The binder covers a helical surface on a DUF4404 domain-containing protein from Oceanospirillaceae, where small alanines and a few larger hydrophobic side chains lie among polar and charged ones. It is a nanobody (VHH), numbered here sequentially along its chain. All structures and outcomes below are predictions, with no affinity measurement behind them.

Target sequence: MTDLLAELEQTLAQLEIIRDSVAVPDAQLIRQISDLYDQQQRLLESEISAQTSQYQQAAQAMKEAAAKARSEAEAISDVAGLINTVASALEAVEGLLG

Starting nanobody: QVQLVESGGSLVQPGGSLRLSCAASGRTSSLGAMGWFRQAPGKEREFVAAINLLDGDTNYADSAKGRFTLSRDNTKNTVYLQMNSLKPDDTAVYYCAAALYYYYNYDESKVKYWGQGTQVTVSS

Backbone model:
Amino acid sequence: MTDLLAELEQTLAQLEIIRDSVAVPDAQLIRQISDLYDQQQRLLESEISAQTSQYQQAAQAMKEAAAKARSEAEAISDVAGLINTVASALEAVEGLLG
Amino acid sequence: QVQLVESGGSLVQPGGSLRLSCAASGRTSSLGAMGWFRQAPGKEREFVAAINLLDGDTNYADSAKGRFTLSRDNTKNTVYLQMNSLKPDDTAVYYCAAALYYYYNYDESKVKYWGQGTQVTVSS
């Protein structure tokens, strides 16, 4: 069972490590961090059932984003892939928050 | 919600040039990217070019590189596709596309809003 808020929190933590590890962070990464904080707040204020397939799809997408971010935080090698994976997770959660 | 309106499609000779325009209206502040796809007869719709609305970075399909240039106006509500050295293979309906987020590897699944399309025909 995948916890969307937990995965989102992990994604944020890893992205902030990546942002802080470079002198000039990618502008898209900075926007994604801001958007994830906005989604976190909106999720905390919402009553969304974890039983729905839409929730589980968003949670899975965020789990994949967290895993990619963790890998990149250890050794940055594929910033474009990271941006794409996080963008997909953001879109899935945005669809859930409707 | 966002509406996209294309213009500029025409009949041109091989080697000629065209400039396509796409104007976005509505809740355009939600957009992270705009660009172009095209669909030739009997083929799947394919990516042509996209611009990151946050930083202005552009990305092009291999078939467009060196010949097409994507740009935007100062308001970031209109994008232009300047197409030079046109070939018959460029004949297609060109669709303006917009997405909430910028992706480095675009396909149709990442597009949130589509225009109606504008026909470009390259023929002698």

At the start, the binder's CDR2 lies near target A27 and R31, with binder D55 close to the similarly charged target D26. Tyrosines in CDR3 cover the stretch from target A80 to E91. Substitutions are always in the binder, and each variant is built on and compared with the best design so far.

The first variant is L54E/Y104I. L54, in CDR2, rests against target A27 and R31, while Y104, in CDR3, packs against target A80, I83 and N84 and hydrogen-bonds to N84 through its backbone. Predicted affinity decreases, and the nanobody has no reliable placement. Glutamate may suit the nonpolar contact with A27 poorly, and isoleucine offers less surface than a ring.

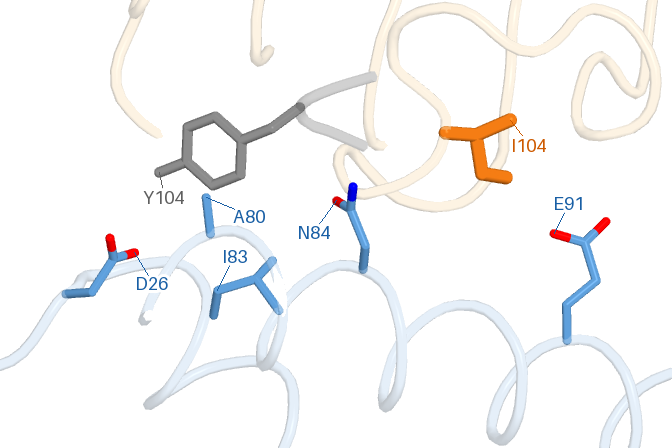
Y104I overlaid on the earlier pose near target A80, I83 and N84, with the old side chain gray, the new one orange and target residues blue. Only one of the repeated predictions is pictured each time, with dashes for its possible hydrogen bonds; the description keeps to bonds found in a majority of the models.

Y101L/Y103K replaces two CDR3 tyrosines. Y101 lies against target L90 and E91. Y103 packs against target N84 and A87 and hydrogen-bonds to both E91 and the backbone of A87. The variant scores far below the start, with no trustworthy pose. Lysine could in principle pair with E91, but that apparently cannot make up for losing two rings.

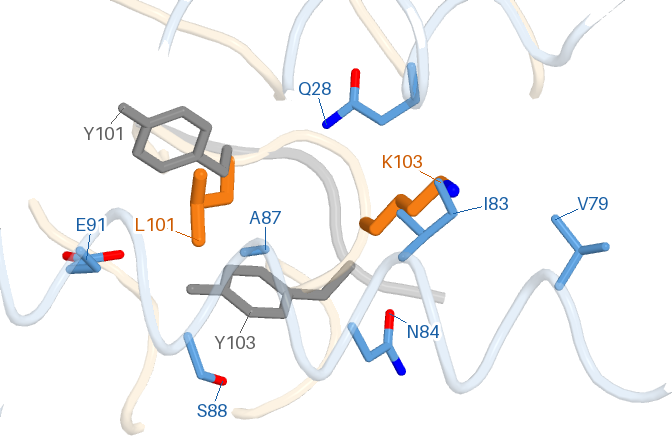
Y101L/Y103K on the earlier pose, with target N84, A87 and E91.

Y102H/Y103T changes the same hydrogen-bonding Y103 along with its CDR3 neighbor Y102, which only grazes target Q28, I83 and A87. It ranks far worse, and its position on the target is uncertain. Threonine keeps a hydroxyl, but probably holds it too near the backbone to reach the tyrosine's partners.

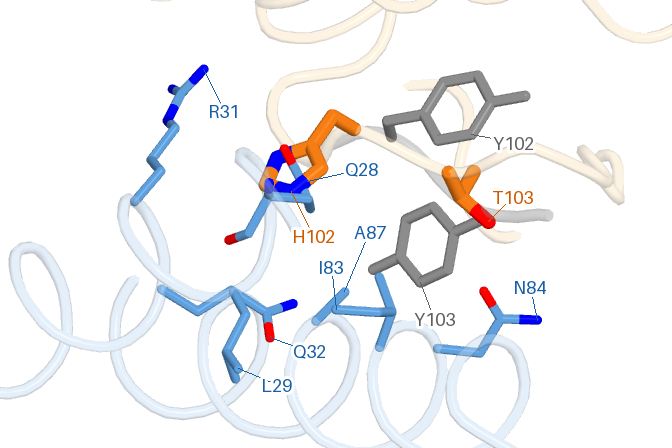
Y102H/Y103T on the earlier pose, with target Q28, I83, N84 and A87.

In Y102D/Y103F, the lightly engaged Y102 becomes acidic, and Y103 keeps its ring but loses the hydroxyl available to target A87 and E91. Predicted affinity decreases sharply, and no dependable pose emerges. This could mean the hydroxyl matters, though a new negative charge near an acidic target could also be responsible.

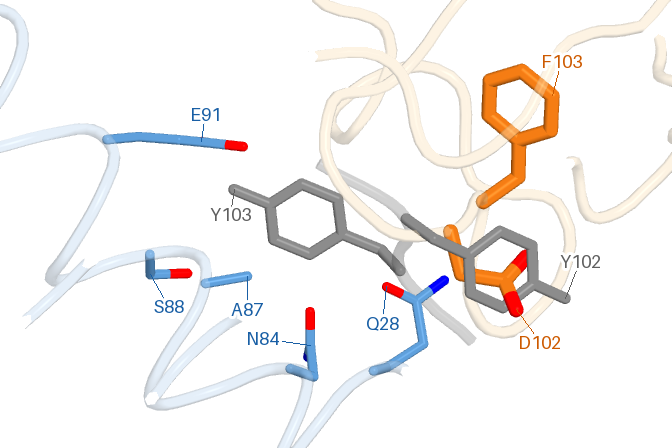
Y102D/Y103F with target Q28, N84, A87 and E91.

Y102Q/Y104F puts an amide at the grazing position 102 and removes the hydroxyl from Y104, the ring over target A80 and I83. It is far inferior by the score and cannot be placed with confidence. Since Y103 is intact, that residue alone is evidently not enough. The ring at 102 or the hydroxyl at 104 may contribute more than the contacts suggest.

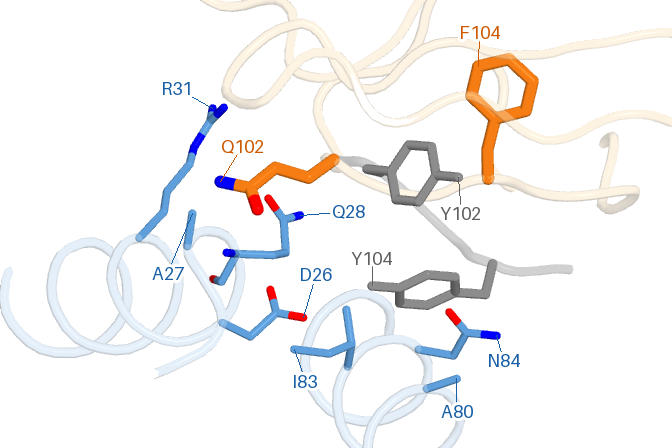
Y102Q/Y104F on the earlier pose, with target Q28, A80, I83 and N84.

L54V/Y103S shortens both the leucine against target A27 and R31 and the tyrosine against target N84, A87 and E91. The pair is predicted to destabilize the complex, and the binding mode is left unresolved. Each residue keeps some of its chemical character, so lost reach is a plausible cause.

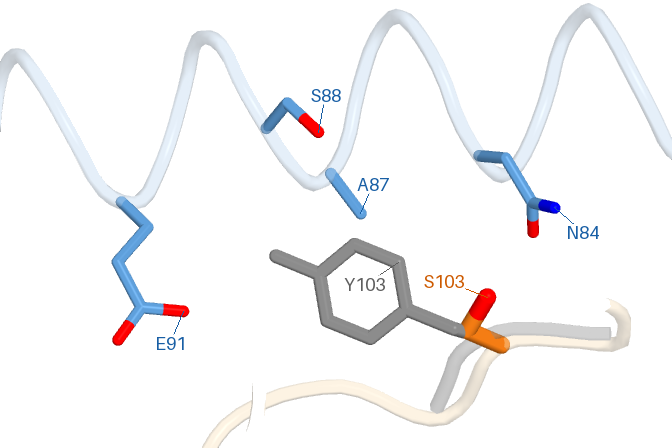
Y103S on the earlier pose, with target N84, A87, S88 and E91.

Next comes Y102R/Y103I, with a positive charge at the position brushing target Q28 and a branched hydrocarbon at the one bonded to target E91. This scores far below the start and gives no reliable pose. Isoleucine's side chain cannot hydrogen-bond, and arginine may be unwelcome near target R31.

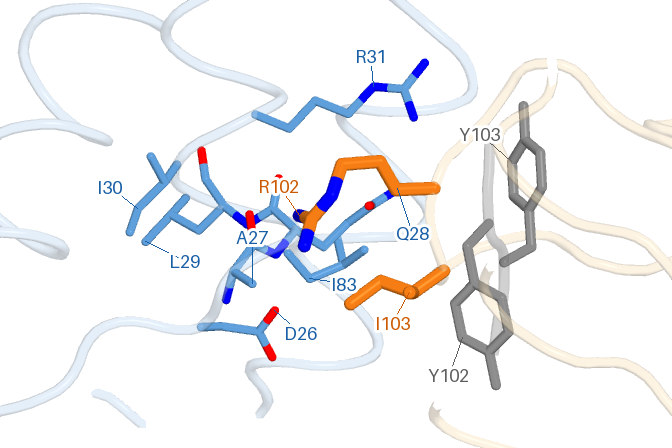
Y102R/Y103I on the earlier pose, with target Q28, R31 and I83.

Y103G/Y104W removes the side chain lying on target A87 and enlarges the one on target A80 and I83. It ranks far worse, with the docking uncertain. Extra bulk at 104 presumably cannot replace the hydrogen bonds from 103, and glycine may also loosen the loop.

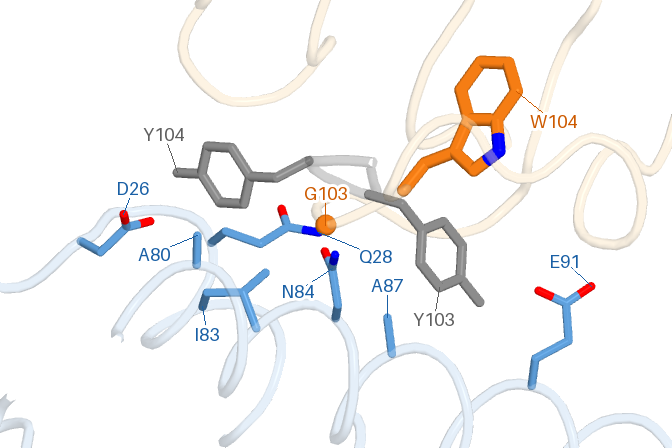
Y103G/Y104W on the earlier pose, with target A80, I83, N84 and A87.

Y104R/N105I alters the ring that covers target A80, I83 and N84, plus CDR3 residue N105, which has only a glancing contact with N84. Predicted affinity decreases, and there is no firm pose to inspect. A flexible, charged arginine seems a poor match for the alanine and isoleucine, although the effect of N105I cannot be separated out.

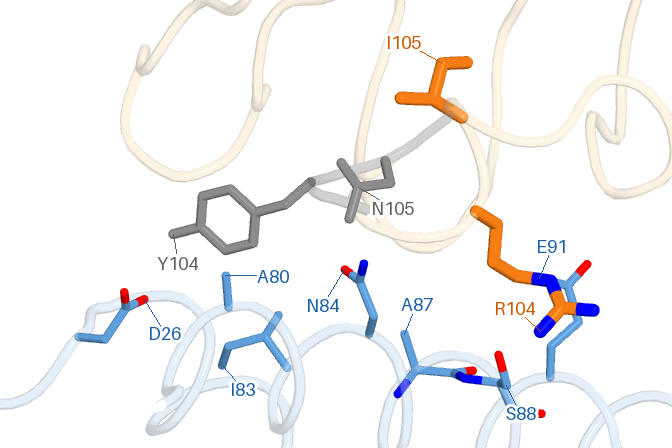
Y104R/N105I on the earlier pose, with target A80, I83 and N84.

G32I/Y101H adds a side chain to a CDR1 glycine that just reaches target R31, and swaps the tyrosine on target L90 and E91 for a smaller ring. The result is far inferior by the score and lacks a convincing placement. Isoleucine may crowd R31, or histidine may be too polar a partner for L90.

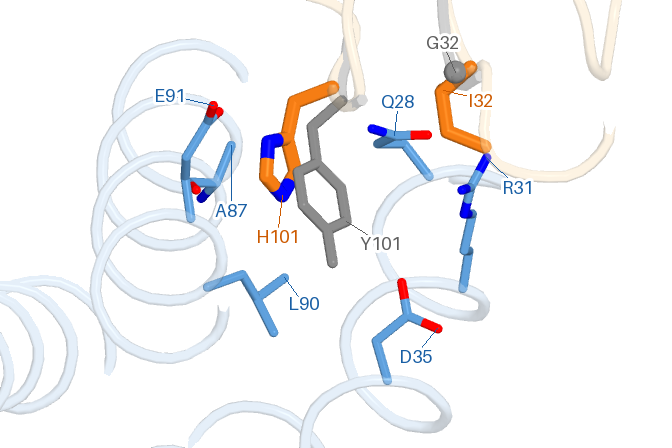
G32I/Y101H on the earlier pose, with target R31, L90 and E91.

D57E/Y101F lengthens a CDR2 acid that has no persistent target contact and removes the hydroxyl from the ring on target L90 and E91. Predicted affinity increases greatly, making this the best design so far. F101 keeps those contacts and adds target E94, while E57 still has no steady partner. Elsewhere, binder N52 gains a hydrogen bond to target Q28, and binder D55 is no longer close to target D26. A fully nonpolar ring may settle better against L90 and the carbon chains of the glutamates, but the credit belongs to the pair, and both are carried forward.

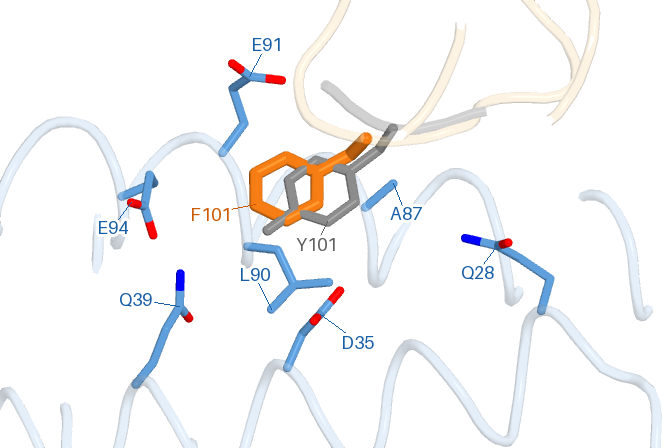
Y101F with target L90, E91 and E94.

F101T/Y103L replaces the new phenylalanine on target L90, E91 and E94, together with Y103, which now packs against target A87 and S88 and retains its hydrogen bonds. It scores far below the best design so far, and confidence in the pose is lost. Both rings around E91 are gone, which probably leaves that end of the site poorly covered.

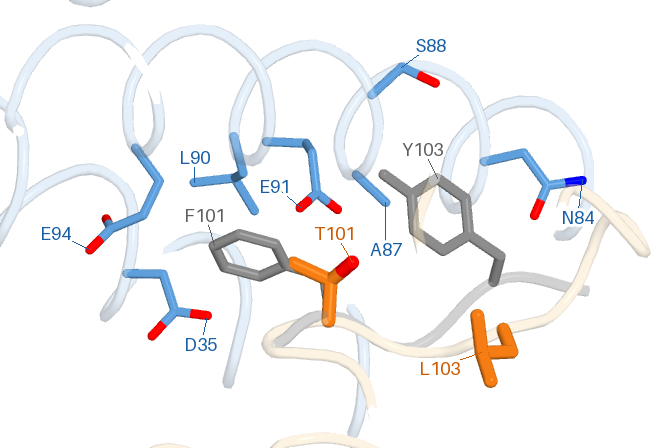
F101T/Y103L on the earlier pose, with target A87, L90, E91 and E94.

L54F/F101L trades side chains between the position on target A27 and R31 and the position on target L90, E91 and E94. The exchange is predicted to destabilize the complex severely and yields no dependable pose. Both positions remain hydrophobic, so shape seems to matter at one or both.

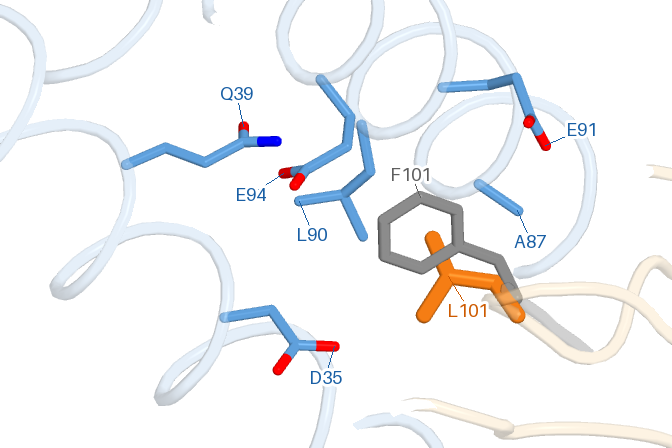
F101L on the earlier pose, with target L90, E91 and E94.

F101Y/Y104K restores the hydroxyl on the ring by target L90, E91 and E94, and puts lysine in place of the tyrosine on target A80 and I83. It ranks far worse. Here the contacts can be read: Y101 no longer reaches E94, while K104 packs against A80, I83 and N84 and keeps the backbone hydrogen bond to N84. Binder E57 gains a hydrogen bond to target Q28, but binder N105 loses the packing it had developed against N84. The E94 contact again goes with phenylalanine, which fits a preference for it at 101, although lysine may share the blame.

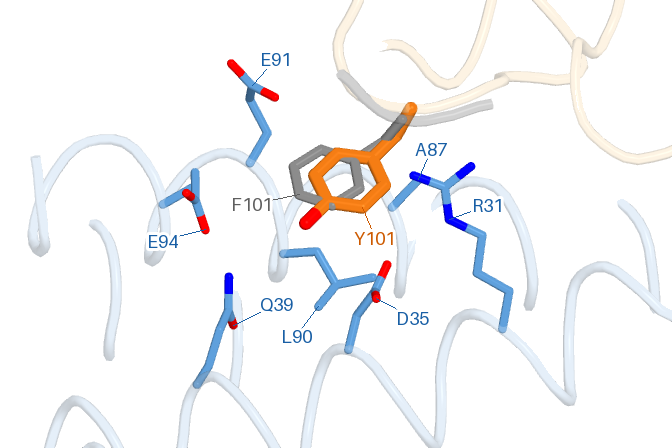
F101Y with target L90, E91 and E94.

A99G/Y102W trims a CDR3 alanine with no steady target contact and enlarges the ring that skims target Q28, I83 and A87. This variant is far superior by the score, and both substitutions are kept. W102 now packs against Q28, while G99 remains without a lasting contact. The broad indole plausibly gives the glutamine a better surface to lie on, and glycine may help the loop accommodate it, but neither is tested alone.

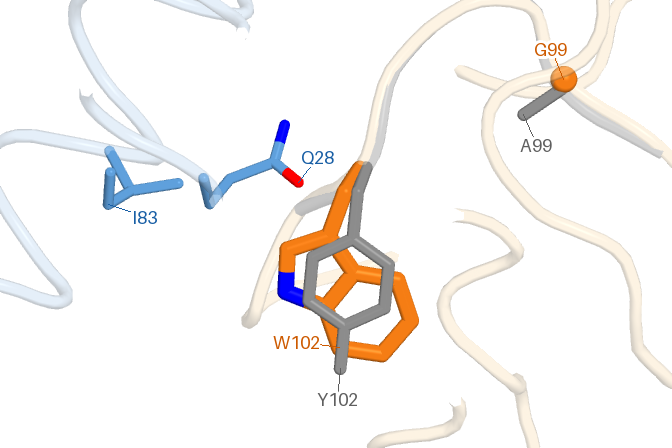
A99G/Y102W with target Q28 and I83.

D55N/Y106W changes a CDR2 aspartate and a CDR3 tyrosine, neither of which is in regular contact with the target at this stage. It scores above the best design so far and takes its place. Neither new residue makes a steady contact either, so the contacts do not explain the gain. Removing a negative charge could help against an acidic target, though the close approach to target D26 is already gone.

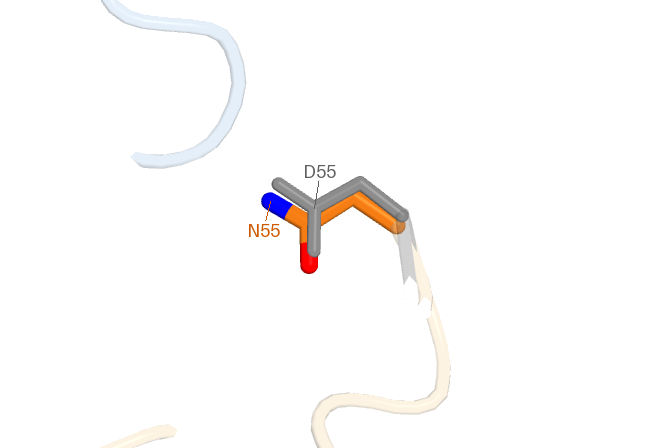
D55N, with no target residue near enough to be drawn.

N52Q/Y103L extends the CDR2 amide that hydrogen-bonds to target Q28 and replaces the tyrosine bonded to target A87 and E91. Predicted affinity decreases steeply, and the pose becomes unreliable. Leucine cannot supply the tyrosine's hydrogen bonds, and the longer glutamine may be misaligned with Q28.

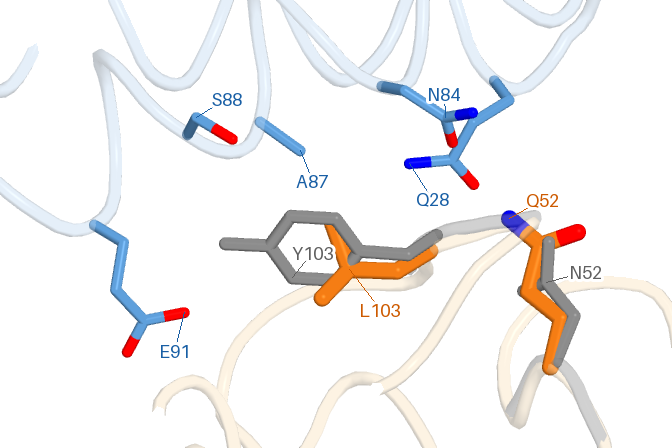
N52Q/Y103L on the earlier pose, with target Q28, A87 and E91.

L54I/Y104K changes the branching of L54, which by now touches target Q28 as well as A27 and R31, and again swaps the ring on target A80 and I83 for lysine. It ranks far worse, without a credible placement. Both variants containing K104 fare badly, which casts suspicion on the lysine without clearing the isoleucine.

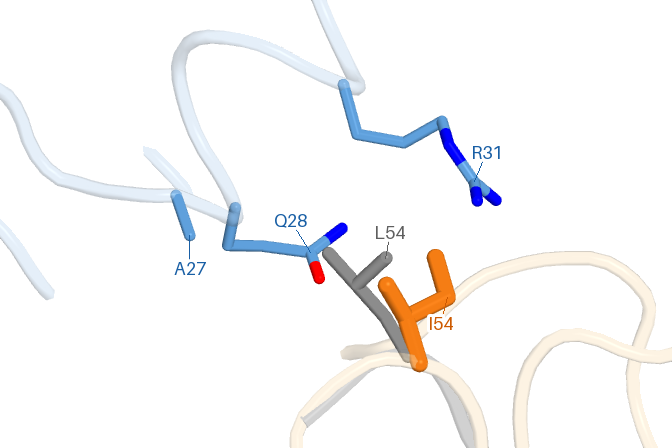
L54I on the earlier pose, with target A27, Q28 and R31.

N52Y/L100F puts rings in place of the asparagine bonded to target Q28 and a CDR3 leucine at the fringe of target E91 and E94. This is predicted to destabilize the complex strongly. Y52 packs against Q28 instead of hydrogen-bonding to it, and F100 packs against E94. Binder E57 and Y104 gain hydrogen bonds to Q28, and binder N105 gains one to target N84. However, binder L54 loses target A27 and R31, and binder Y103 loses target S88. The added bulk seems to shift the nanobody, giving up packing that the new bonds do not repay.

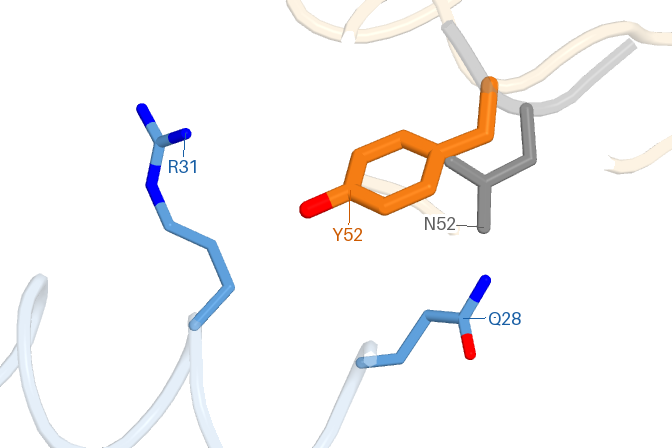
N52Y with target Q28 and R31.

The best design overall carries D55N/D57E/A99G/Y101F/Y102W/Y106W. It ranks far better than the start and has a confidently predicted interface.

Final sequence: QVQLVESGGSLVQPGGSLRLSCAASGRTSSLGAMGWFRQAPGKEREFVAAINLLNGETNYADSAKGRFTLSRDNTKNTVYLQMNSLKPDDTAVYYCAAGLFWYYNWDESKVKYWGQGTQVTVSS

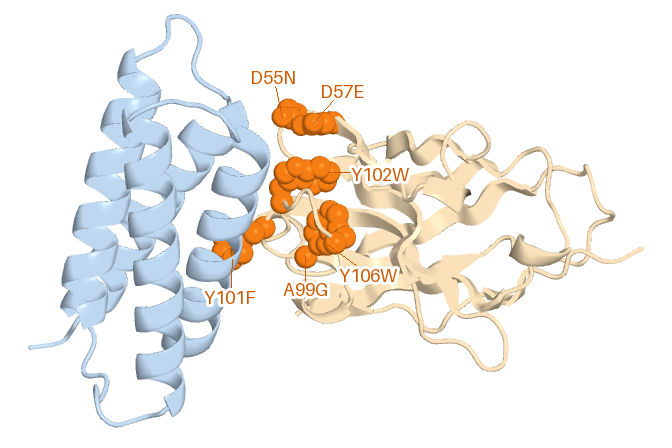
The whole final complex, with the target pale blue, the binder pale orange and the side chains that differ from the start as orange spheres.

For this target, the predictions favor a row of aromatic side chains in CDR3, each with its own role. Phenylalanine at 101 covers target L90, E91 and E94, and tryptophan at 102 lies against target Q28. Tyrosine at 103 packs against target A87 and S88 while hydrogen-bonding to E91 and the A87 backbone. Tyrosine at 104 covers target A80 and I83, with its backbone bonded to target N84, which binder N105 also touches. In CDR2, the favored residues are asparagine at 52 to hydrogen-bond with Q28 and leucine at 54 to pack against A27, Q28 and R31.

The predictions argue against small, aliphatic or charged replacements for those rings, and against adding bulk at 52 and 100 together. Every variant that changes L54, Y103 or Y104 ranks worse, even when the change is conservative. Because all substitutions come in pairs, these single-position preferences are inferences, best supported at 103 and 104, where many different replacements point the same way.